# Shaping a minibinder for a pyridoxamine 5'-phosphate oxidase domain

A tryptophan sits among phenylalanines and a tyrosine on the helical side of this binding site, next to a stretch of β-sheet. The target is a pyridoxamine 5'-phosphate oxidase putative domain-containing protein from Spirochaetia, and the binder is a 65-residue design with three helices.

Target sequence: MPAISGEMVQLFHGPVMVAICTVNSQKEPFFTRGWGTRAKTGESTLECFIPETLAGKPLSDLQENPLLAVNSVDATNFQGFQFKGRFLRSEKATPEEEEWLKKQRANASQVIAQFFGPSAGEGWARYIITPSIKLTMEVDEIFNQAPGAMTAEERKVL

Starting binder: MTIEEIAEEIEDAFSSLSDDEDRFEAARKIIKKNSDDPEEWGELLQSVYFVYSKKSLKKQYFKGF

Structure prediction before any mutation:
Amino acid sequence: MPAISGEMVQLFHGPVMVAICTVNSQKEPFFTRGWGTRAKTGESTLECFIPETLAGKPLSDLQENPLLAVNSVDATNFQGFQFKGRFLRSEKATPEEEEWLKKQRANASQVIAQFFGPSAGEGWARYIITPSIKLTMEVDEIFNQAPGAMTAEERKVL
Amino acid sequence: MTIEEIAEEIEDAFSSLSDDEDRFEAARKIIKKNSDDPEEWGELLQSVYFVYSKKSLKKQYFKGF
């Protein structure tokens, strides 16, 4: 079981962009925008959040097939990681988790605004829609998502 | 340009650059040439990333799905 590194956890506190992929019983992939990723250094579970209004299809897929992949990358350079593994459970985000998401949105918007101007930060953050559903997964494999030409084997971290 | 074409241009630029500041500046320039509305620049960055992420999730990591 791969252990999530301190570098990955540090990434999650920055201005990340999150996308997830689920697969139905006919092996057809579906892609959903997400917000925020969370983990503890040394553990093999990952939490991510998706808007409740977008959760219907992804959750339906996960009931049929627990395979889940999550990309979390820095908005300023597209560097980050893909986490591939198995869905464990979903829950409504708690009030404390919603507050954490608001801070993540504000931090990321501020970073984008520094490079593009204030309106760009607001436009970037438009996809953060509350309330959120938290997805928890057991991570089986981790891949480096840095831009550039690399094979899947070269990208495999754990 | 379509969102897909913008995403490809950014990926190409990132492949030829090694410094994070140079990469971000290249992405910034590519996005700015596709809109004169600053709010749209932020929306484009999110949309470009989603396209990039779908390609990454499909191409390199979903063998056997």

All structures and outcomes here come from comparing computed models, not from measurement. Every swap is in the binder, and each mutant is built on and judged against the best design so far, which changes only when a mutant outperforms it.

## Helix 3 along the target's sheet and helices

The first mutant is S47F. The binder's Ser47, in helix 3, only grazes target Arg33 and Tyr127. Computed binding goes down. The mutant cannot be placed reliably on the target, so crowding by the phenyl ring is only a guess at the cause.

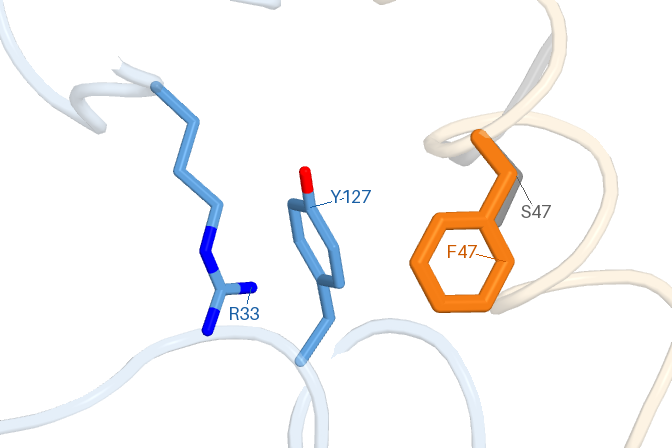
S47F is shown with the old side chain in gray, the new one in orange, and target Arg33 and Tyr127 in blue. Only one of the repeated predictions is pictured each time, with dashes for its possible hydrogen bonds; the description keeps to bonds found in a majority of the models.

E39Q, Q46L and L57A change helix 3 together. Binder Glu39 forms a salt bridge with target Arg126, Gln46 hydrogen-bonds to the backbone of target Trp124, and Leu57 rests on the sheet around target Cys21, Phe31 and Ala69. The mutant underperforms in silico. Its placement is uncertain, and the lost charge, amide or hydrophobic bulk could each be responsible.

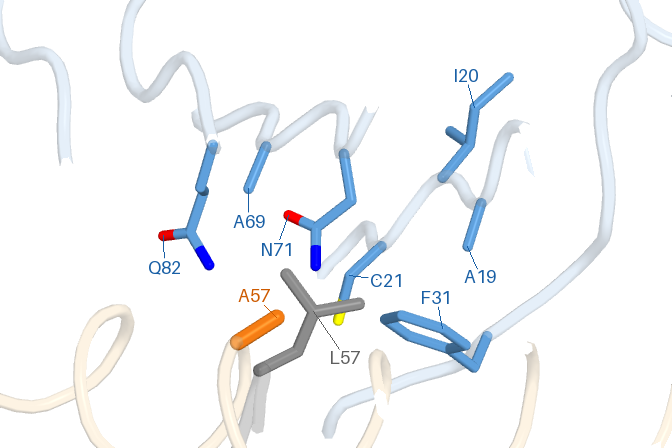
L57A is shown with target Cys21, Phe31, Ala69 and Asn71.

L57F alone puts a ring where the leucine meets that sheet patch. Predicted binding is unchanged. Phenylalanine additionally reaches target Ala19 and Ile20, but some contacts with target Trp124 and Phe116 fall away elsewhere, possibly cancelling the gain.

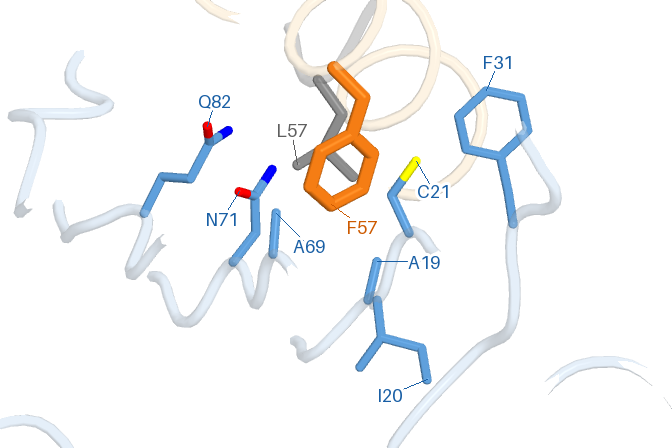
L57F is shown with target Ala19, Ile20, Cys21 and Phe31.

S47D puts an acid in place of the serine near target Arg33 and Tyr127. Computed binding goes up, and the swap is carried forward. Aspartate forms a salt bridge with the arginine and a hydrogen bond with the tyrosine. A short, charged group probably complements these polar partners in a way phenylalanine cannot.

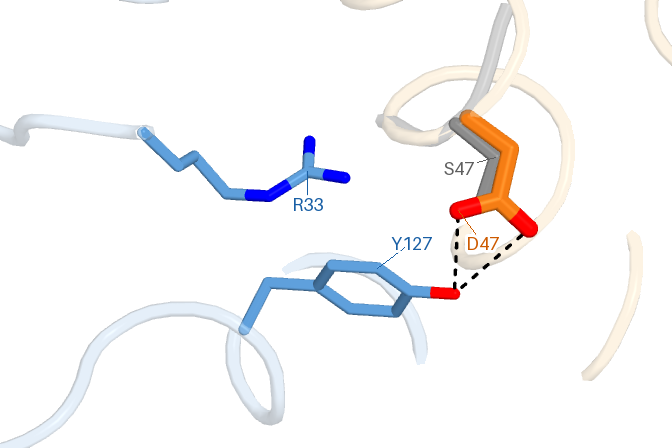
S47D is shown with target Arg33 and Tyr127.

## The tail, the central patch and helix 2

F62V shrinks a residue in the binder's tail loop that has no lasting target contact. Predicted binding stays about level. Valine finds no partner either, which may be why the swap matters little.

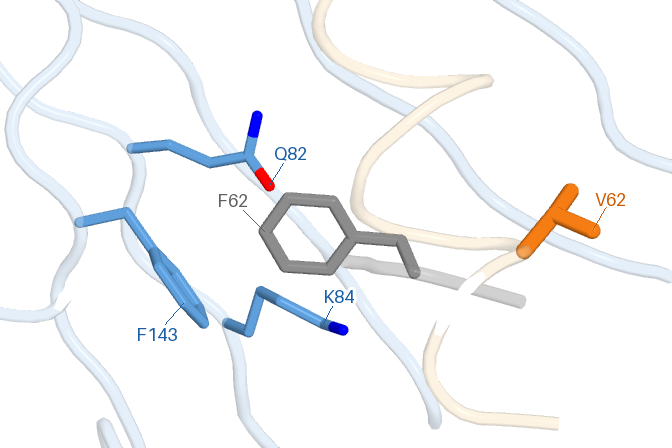
F62V is shown with target Gln82, Lys84 and Phe143.

Y49V replaces a helix 3 tyrosine that hydrogen-bonds to the backbone of target Met17 and leans on target Met17, Val18 and Val73. The mutant outperforms in silico and becomes the best design so far. Valine nestles among target Met17, Val73, Ala75 and Phe78, while helix 1 gains contacts with target Asn77 and Phe78. A compact hydrophobe seems to fit this patch better, even though helix 2 loses hydrogen bonds.

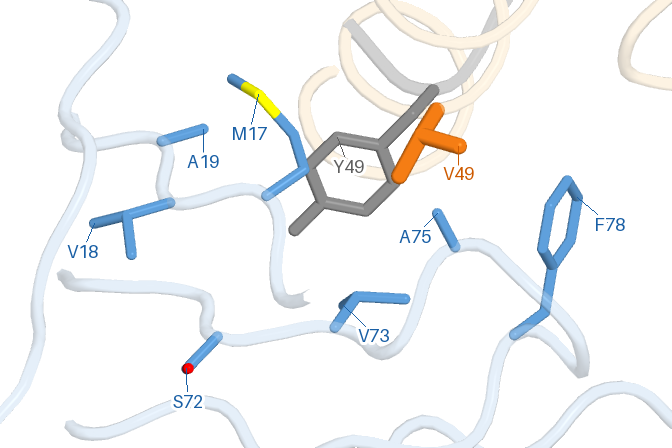
Y49V is shown with target Met17, Val73, Ala75 and Phe78.

F24R, in helix 2, replaces a ring lying against target Phe115. Computed binding holds steady. Arginine keeps that contact and hydrogen-bonds to target Thr76, but binder Gln60 loses its bond to target Gln145, perhaps an even trade.

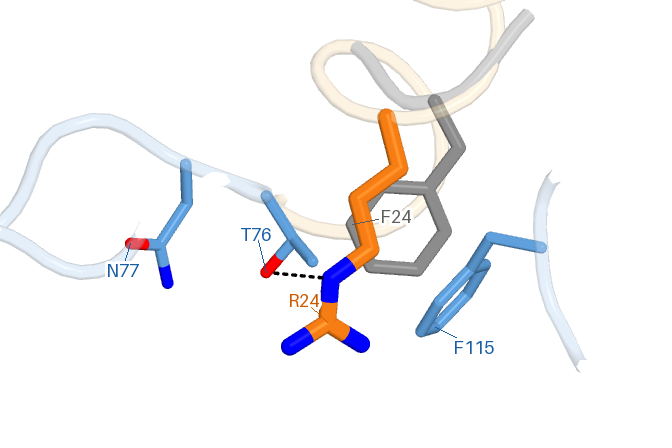
F24R is shown with target Thr76, Asn77 and Phe115.

## Around target Trp124 and Phe31

Q46D, Q60D and F65L come together. In helix 3, Gln46 hydrogen-bonds to target Arg33 and the Trp124 backbone, and Gln60 to target Gln145; in the tail, Phe65 touches target Leu67. Predicted binding is reduced. Asp46 pairs with target Arg33 and Asp60 with target Arg155, while Leu65 only brushes target Lys27. Losing the backbone bond may outweigh the new salt bridges, though no swap is isolated.

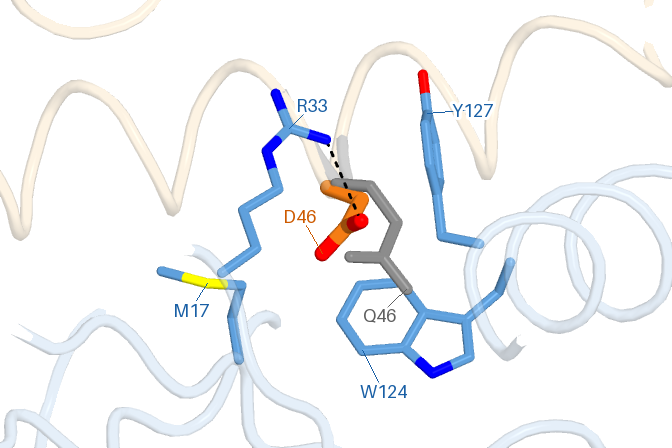
Q46D is shown with target Met17, Arg33, Trp124 and Tyr127.

K54E reverses the charge of a helix 3 lysine lying across target Phe31. Predicted binding is unchanged. Glutamate rests on the same ring, suggesting that the contact depends on the side chain's carbon stem more than its charge.

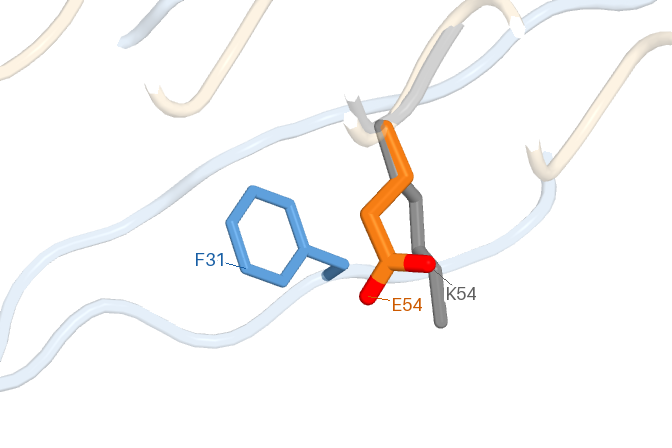
K54E is shown with target Phe31.

L45I moves the branch point of a helix 3 leucine surrounded by target Ala75, Ile112, Phe116 and Trp124. The mutant performs about equally in silico. Isoleucine retains only the aromatic partners, which may be the ones that matter most.

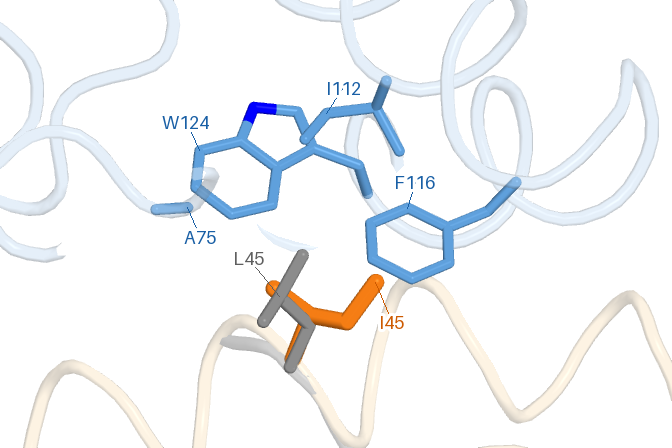
L45I is shown with target Ala75, Ile112, Phe116 and Trp124.

The next mutant combines S56N, L57F and F65Y. Binder Ser56, in helix 3, hydrogen-bonds to target Asn71 and Gln145, Leu57 covers the sheet patch, and Phe65 meets target Leu67. Computed binding hardly moves. Asparagine keeps the bond to target Gln145, phenylalanine extends to target Ile20 and Val70, and tyrosine makes only glancing contact. Wider packing may offset the lost hydrogen bonding.

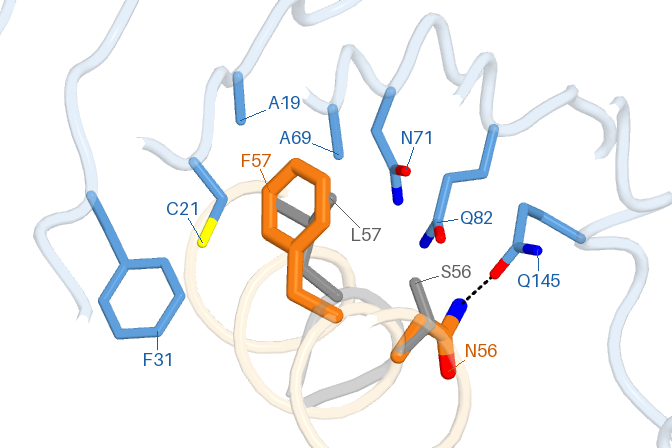
L57F and S56N are shown with target Phe31, Asn71, Gln82 and Gln145.

K54S shortens the side chain that lies on target Phe31. Computed binding goes down. Serine scarcely reaches the ring. Binder Gln46 also loses its bond to target Arg33, but K54E does that without penalty, so insufficient length is the likelier cause.

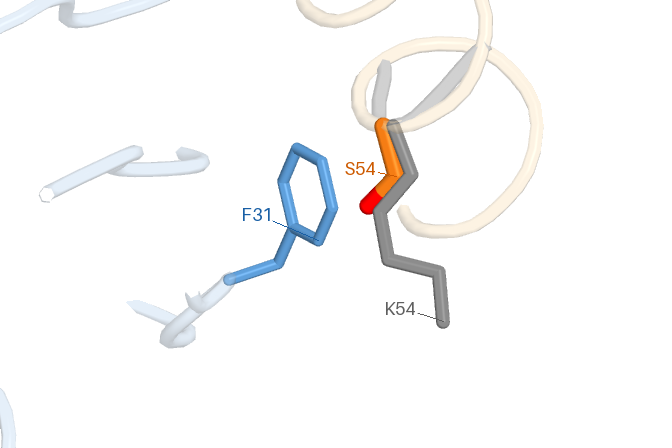
K54S is shown with target Phe31.

## The target's loops and the binder's tail

Y52P replaces a helix 3 tyrosine that sits against target Val73 and Phe78 and hydrogen-bonds to the backbone of target Gln145. Predicted binding is sharply reduced. No trustworthy complex emerges. Proline lacks both the phenol ring and a backbone NH, so it probably disrupts the main binding helix as well as removing contacts.

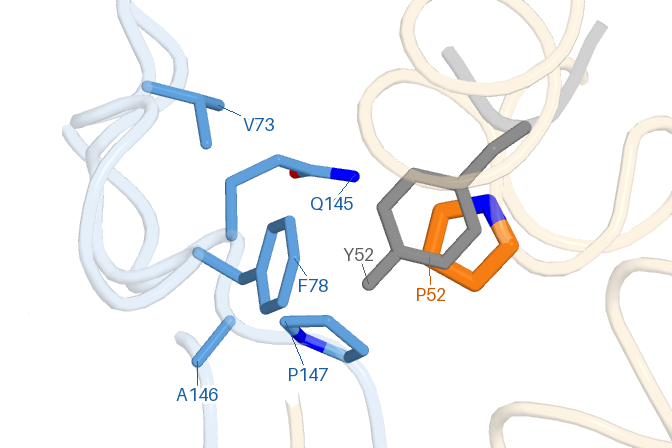
Y52P is shown with target Val73, Phe78 and Gln145.

F62Y adds a hydroxyl to the tail phenylalanine, which in the best design so far touches target Pro29. Predicted binding is unchanged. Tyrosine makes the same contact, and its hydroxyl apparently finds no partner.

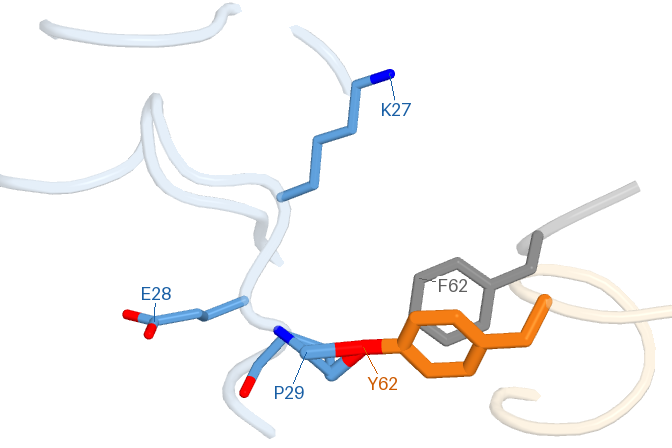
F62Y is shown with target Lys27, Glu28 and Pro29.

A27N, S56M and F65L span helix 2, helix 3 and the tail. Binder Ala27 skims target Phe116, Ser56 hydrogen-bonds to target Asn71 and Gln145, and Phe65 touches target Leu67. Predicted binding is improved, and all three swaps are kept. Asparagine hydrogen-bonds to the backbone of target Ala75 and Thr76 and meets target Phe115. Methionine lies along target Gln145, and leucine preserves the tail contact. Anchoring helix 2 to the target loop is a plausible gain, but the credit cannot be divided.

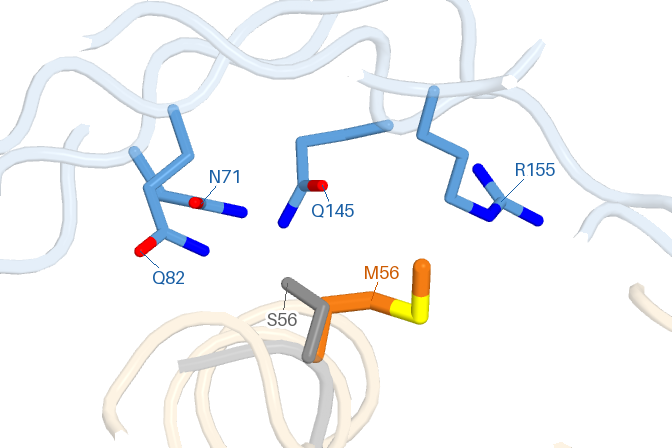
S56M is shown with target Asn71, Gln82, Gln145 and Arg155.

## The two ends of helix 3

E39I, L57F and G64N arrive together. Binder Glu39 pairs with target Arg126 but lies near the like-charged target Glu122, Leu57 occupies the sheet patch, and Gly64 in the tail grazes target Lys27. Computed binding stays about the same. Isoleucine retains contact with target Ser119, phenylalanine again spreads across the sheet, and asparagine has no stable partner. Removing an attraction and a repulsion together may leave little net change.

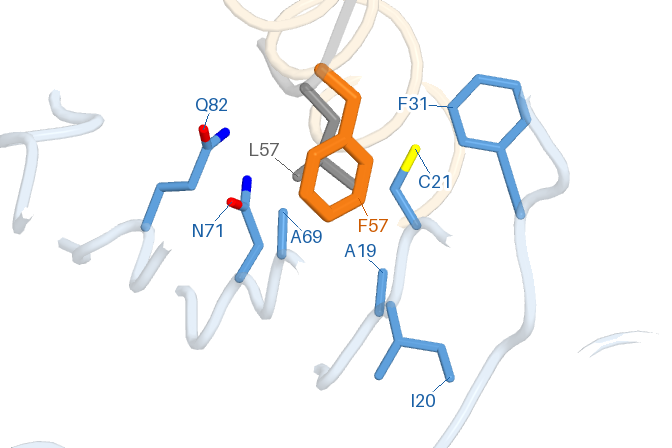
L57F is shown with target Ile20, Phe31, Ala69 and Val70.

F24R now joins Q60D and Y61S. Binder Phe24 contacts target Thr76, Asn77 and Phe115. At the end of helix 3, Gln60 has no settled partner, and Tyr61 lies against target Phe143 and Ala152. The mutant outperforms in silico, and its swaps are carried forward. Arg24 hydrogen-bonds to target Thr76, Asp60 forms a salt bridge with target Arg155 and a hydrogen bond with target Gln145, and Ser61 bonds to target Gln82. F24R alone is neutral in an earlier design, which hints that the new polar contacts from helix 3 matter, without proving it.

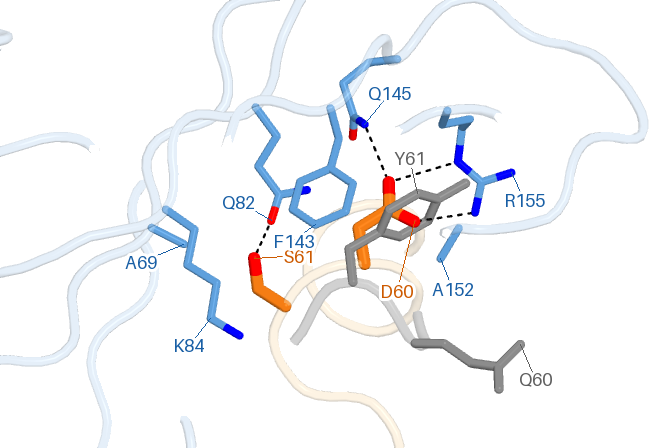
Y61S and Q60D are shown with target Gln82, Lys84, Phe143, Gln145 and Arg155.

Another mutant carries F14Y, E43Y and L57R. In helix 1, Phe14 meets target Asn77, Phe78 and Pro147; in helix 3, Glu43 pairs with target Arg126 and Leu57 fills the sheet patch. Computed binding goes down steeply. Tyr14 adds a hydrogen bond to the backbone of target Thr76, but Tyr43 gives up the salt bridge. Arg57 loses target Ala19 and Cys21 and sits near the positive target Lys84. Both the lost ion pair and a charge on a largely nonpolar patch are plausible costs.

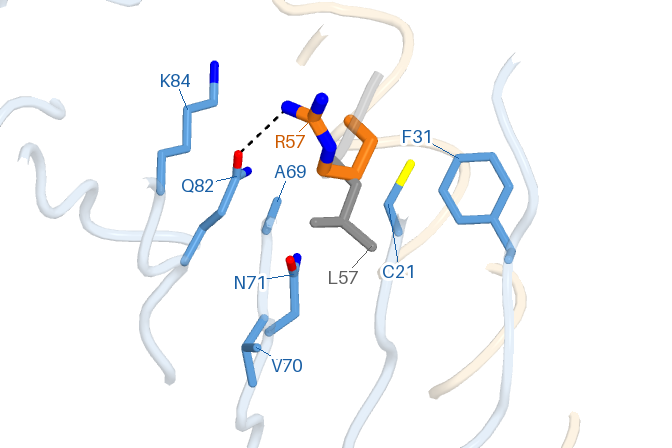
L57R is shown with target Cys21, Phe31, Ala69 and Lys84.

Q46M, S61R and L65S alter helix 3 and the tail. Binder Gln46 hydrogen-bonds to target Arg33 and the Trp124 backbone, Ser61 bonds to target Gln82, and Leu65 rests on target Lys27 and Pro29. The mutant underperforms in silico by a wide margin. Methionine stays against target Trp124 without those bonds, arginine reaches target Cys21 and Pro29 but drops the bond to target Gln82, and Ser65 loses steady contact. Any of these losses could contribute.

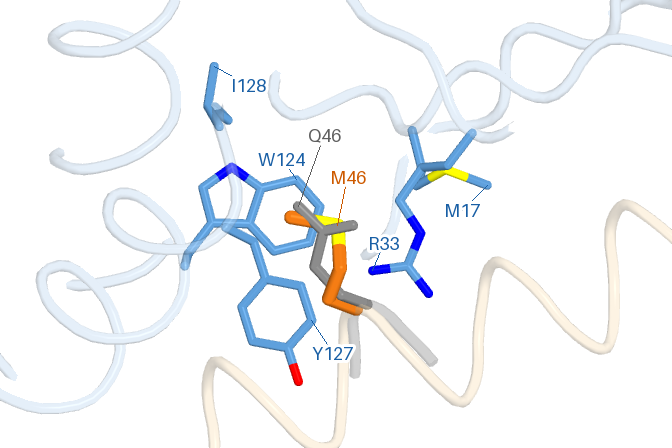
Q46M is shown with target Met17, Arg33, Trp124 and Tyr127.

## The whole interface

The best design overall carries F24R, A27N, S47D, Y49V, S56M, Q60D, Y61S and F65L. Its predicted binding is greatly improved over the start, and its interface is modelled with confidence.

Final binder: MTIEEIAEEIEDAFSSLSDDEDRREANRKIIKKNSDDPEEWGELLQDVVFVYSKKMLKKDSFKGL

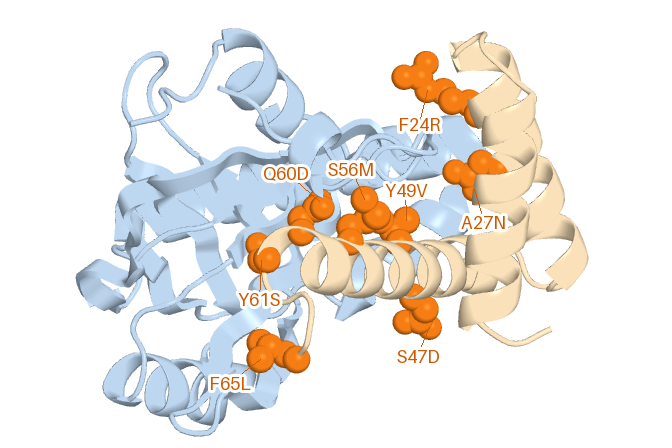
The final complex shows the target in pale blue and the binder in pale orange, with side chains that differ from the start as orange spheres.

The predictions favor an unbroken helix 3 with a hydrophobic center. On the binder, that means a compact valine at 49 near target Val73, aromatic rings at 50 and 52 against target Phe31 and Phe78 respectively, leucine or isoleucine at 45, and leucine or phenylalanine at 57. Position 54 accepts either charge if its side chain reaches target Phe31.

Around that center, the predictions favor matched polar groups, most clearly aspartate at 47 facing target Arg33 and Tyr127. Combined swaps give less direct support to asparagine at 27, methionine at 56, aspartate at 60 and serine at 61, and to keeping binder Glu43 and Gln46. Tail position 62 tolerates both swaps tried. The models disfavor proline at 52, phenylalanine at 47 and serine at 54 and, with less certainty, alanine or arginine at 57 and loss of the amide at 46.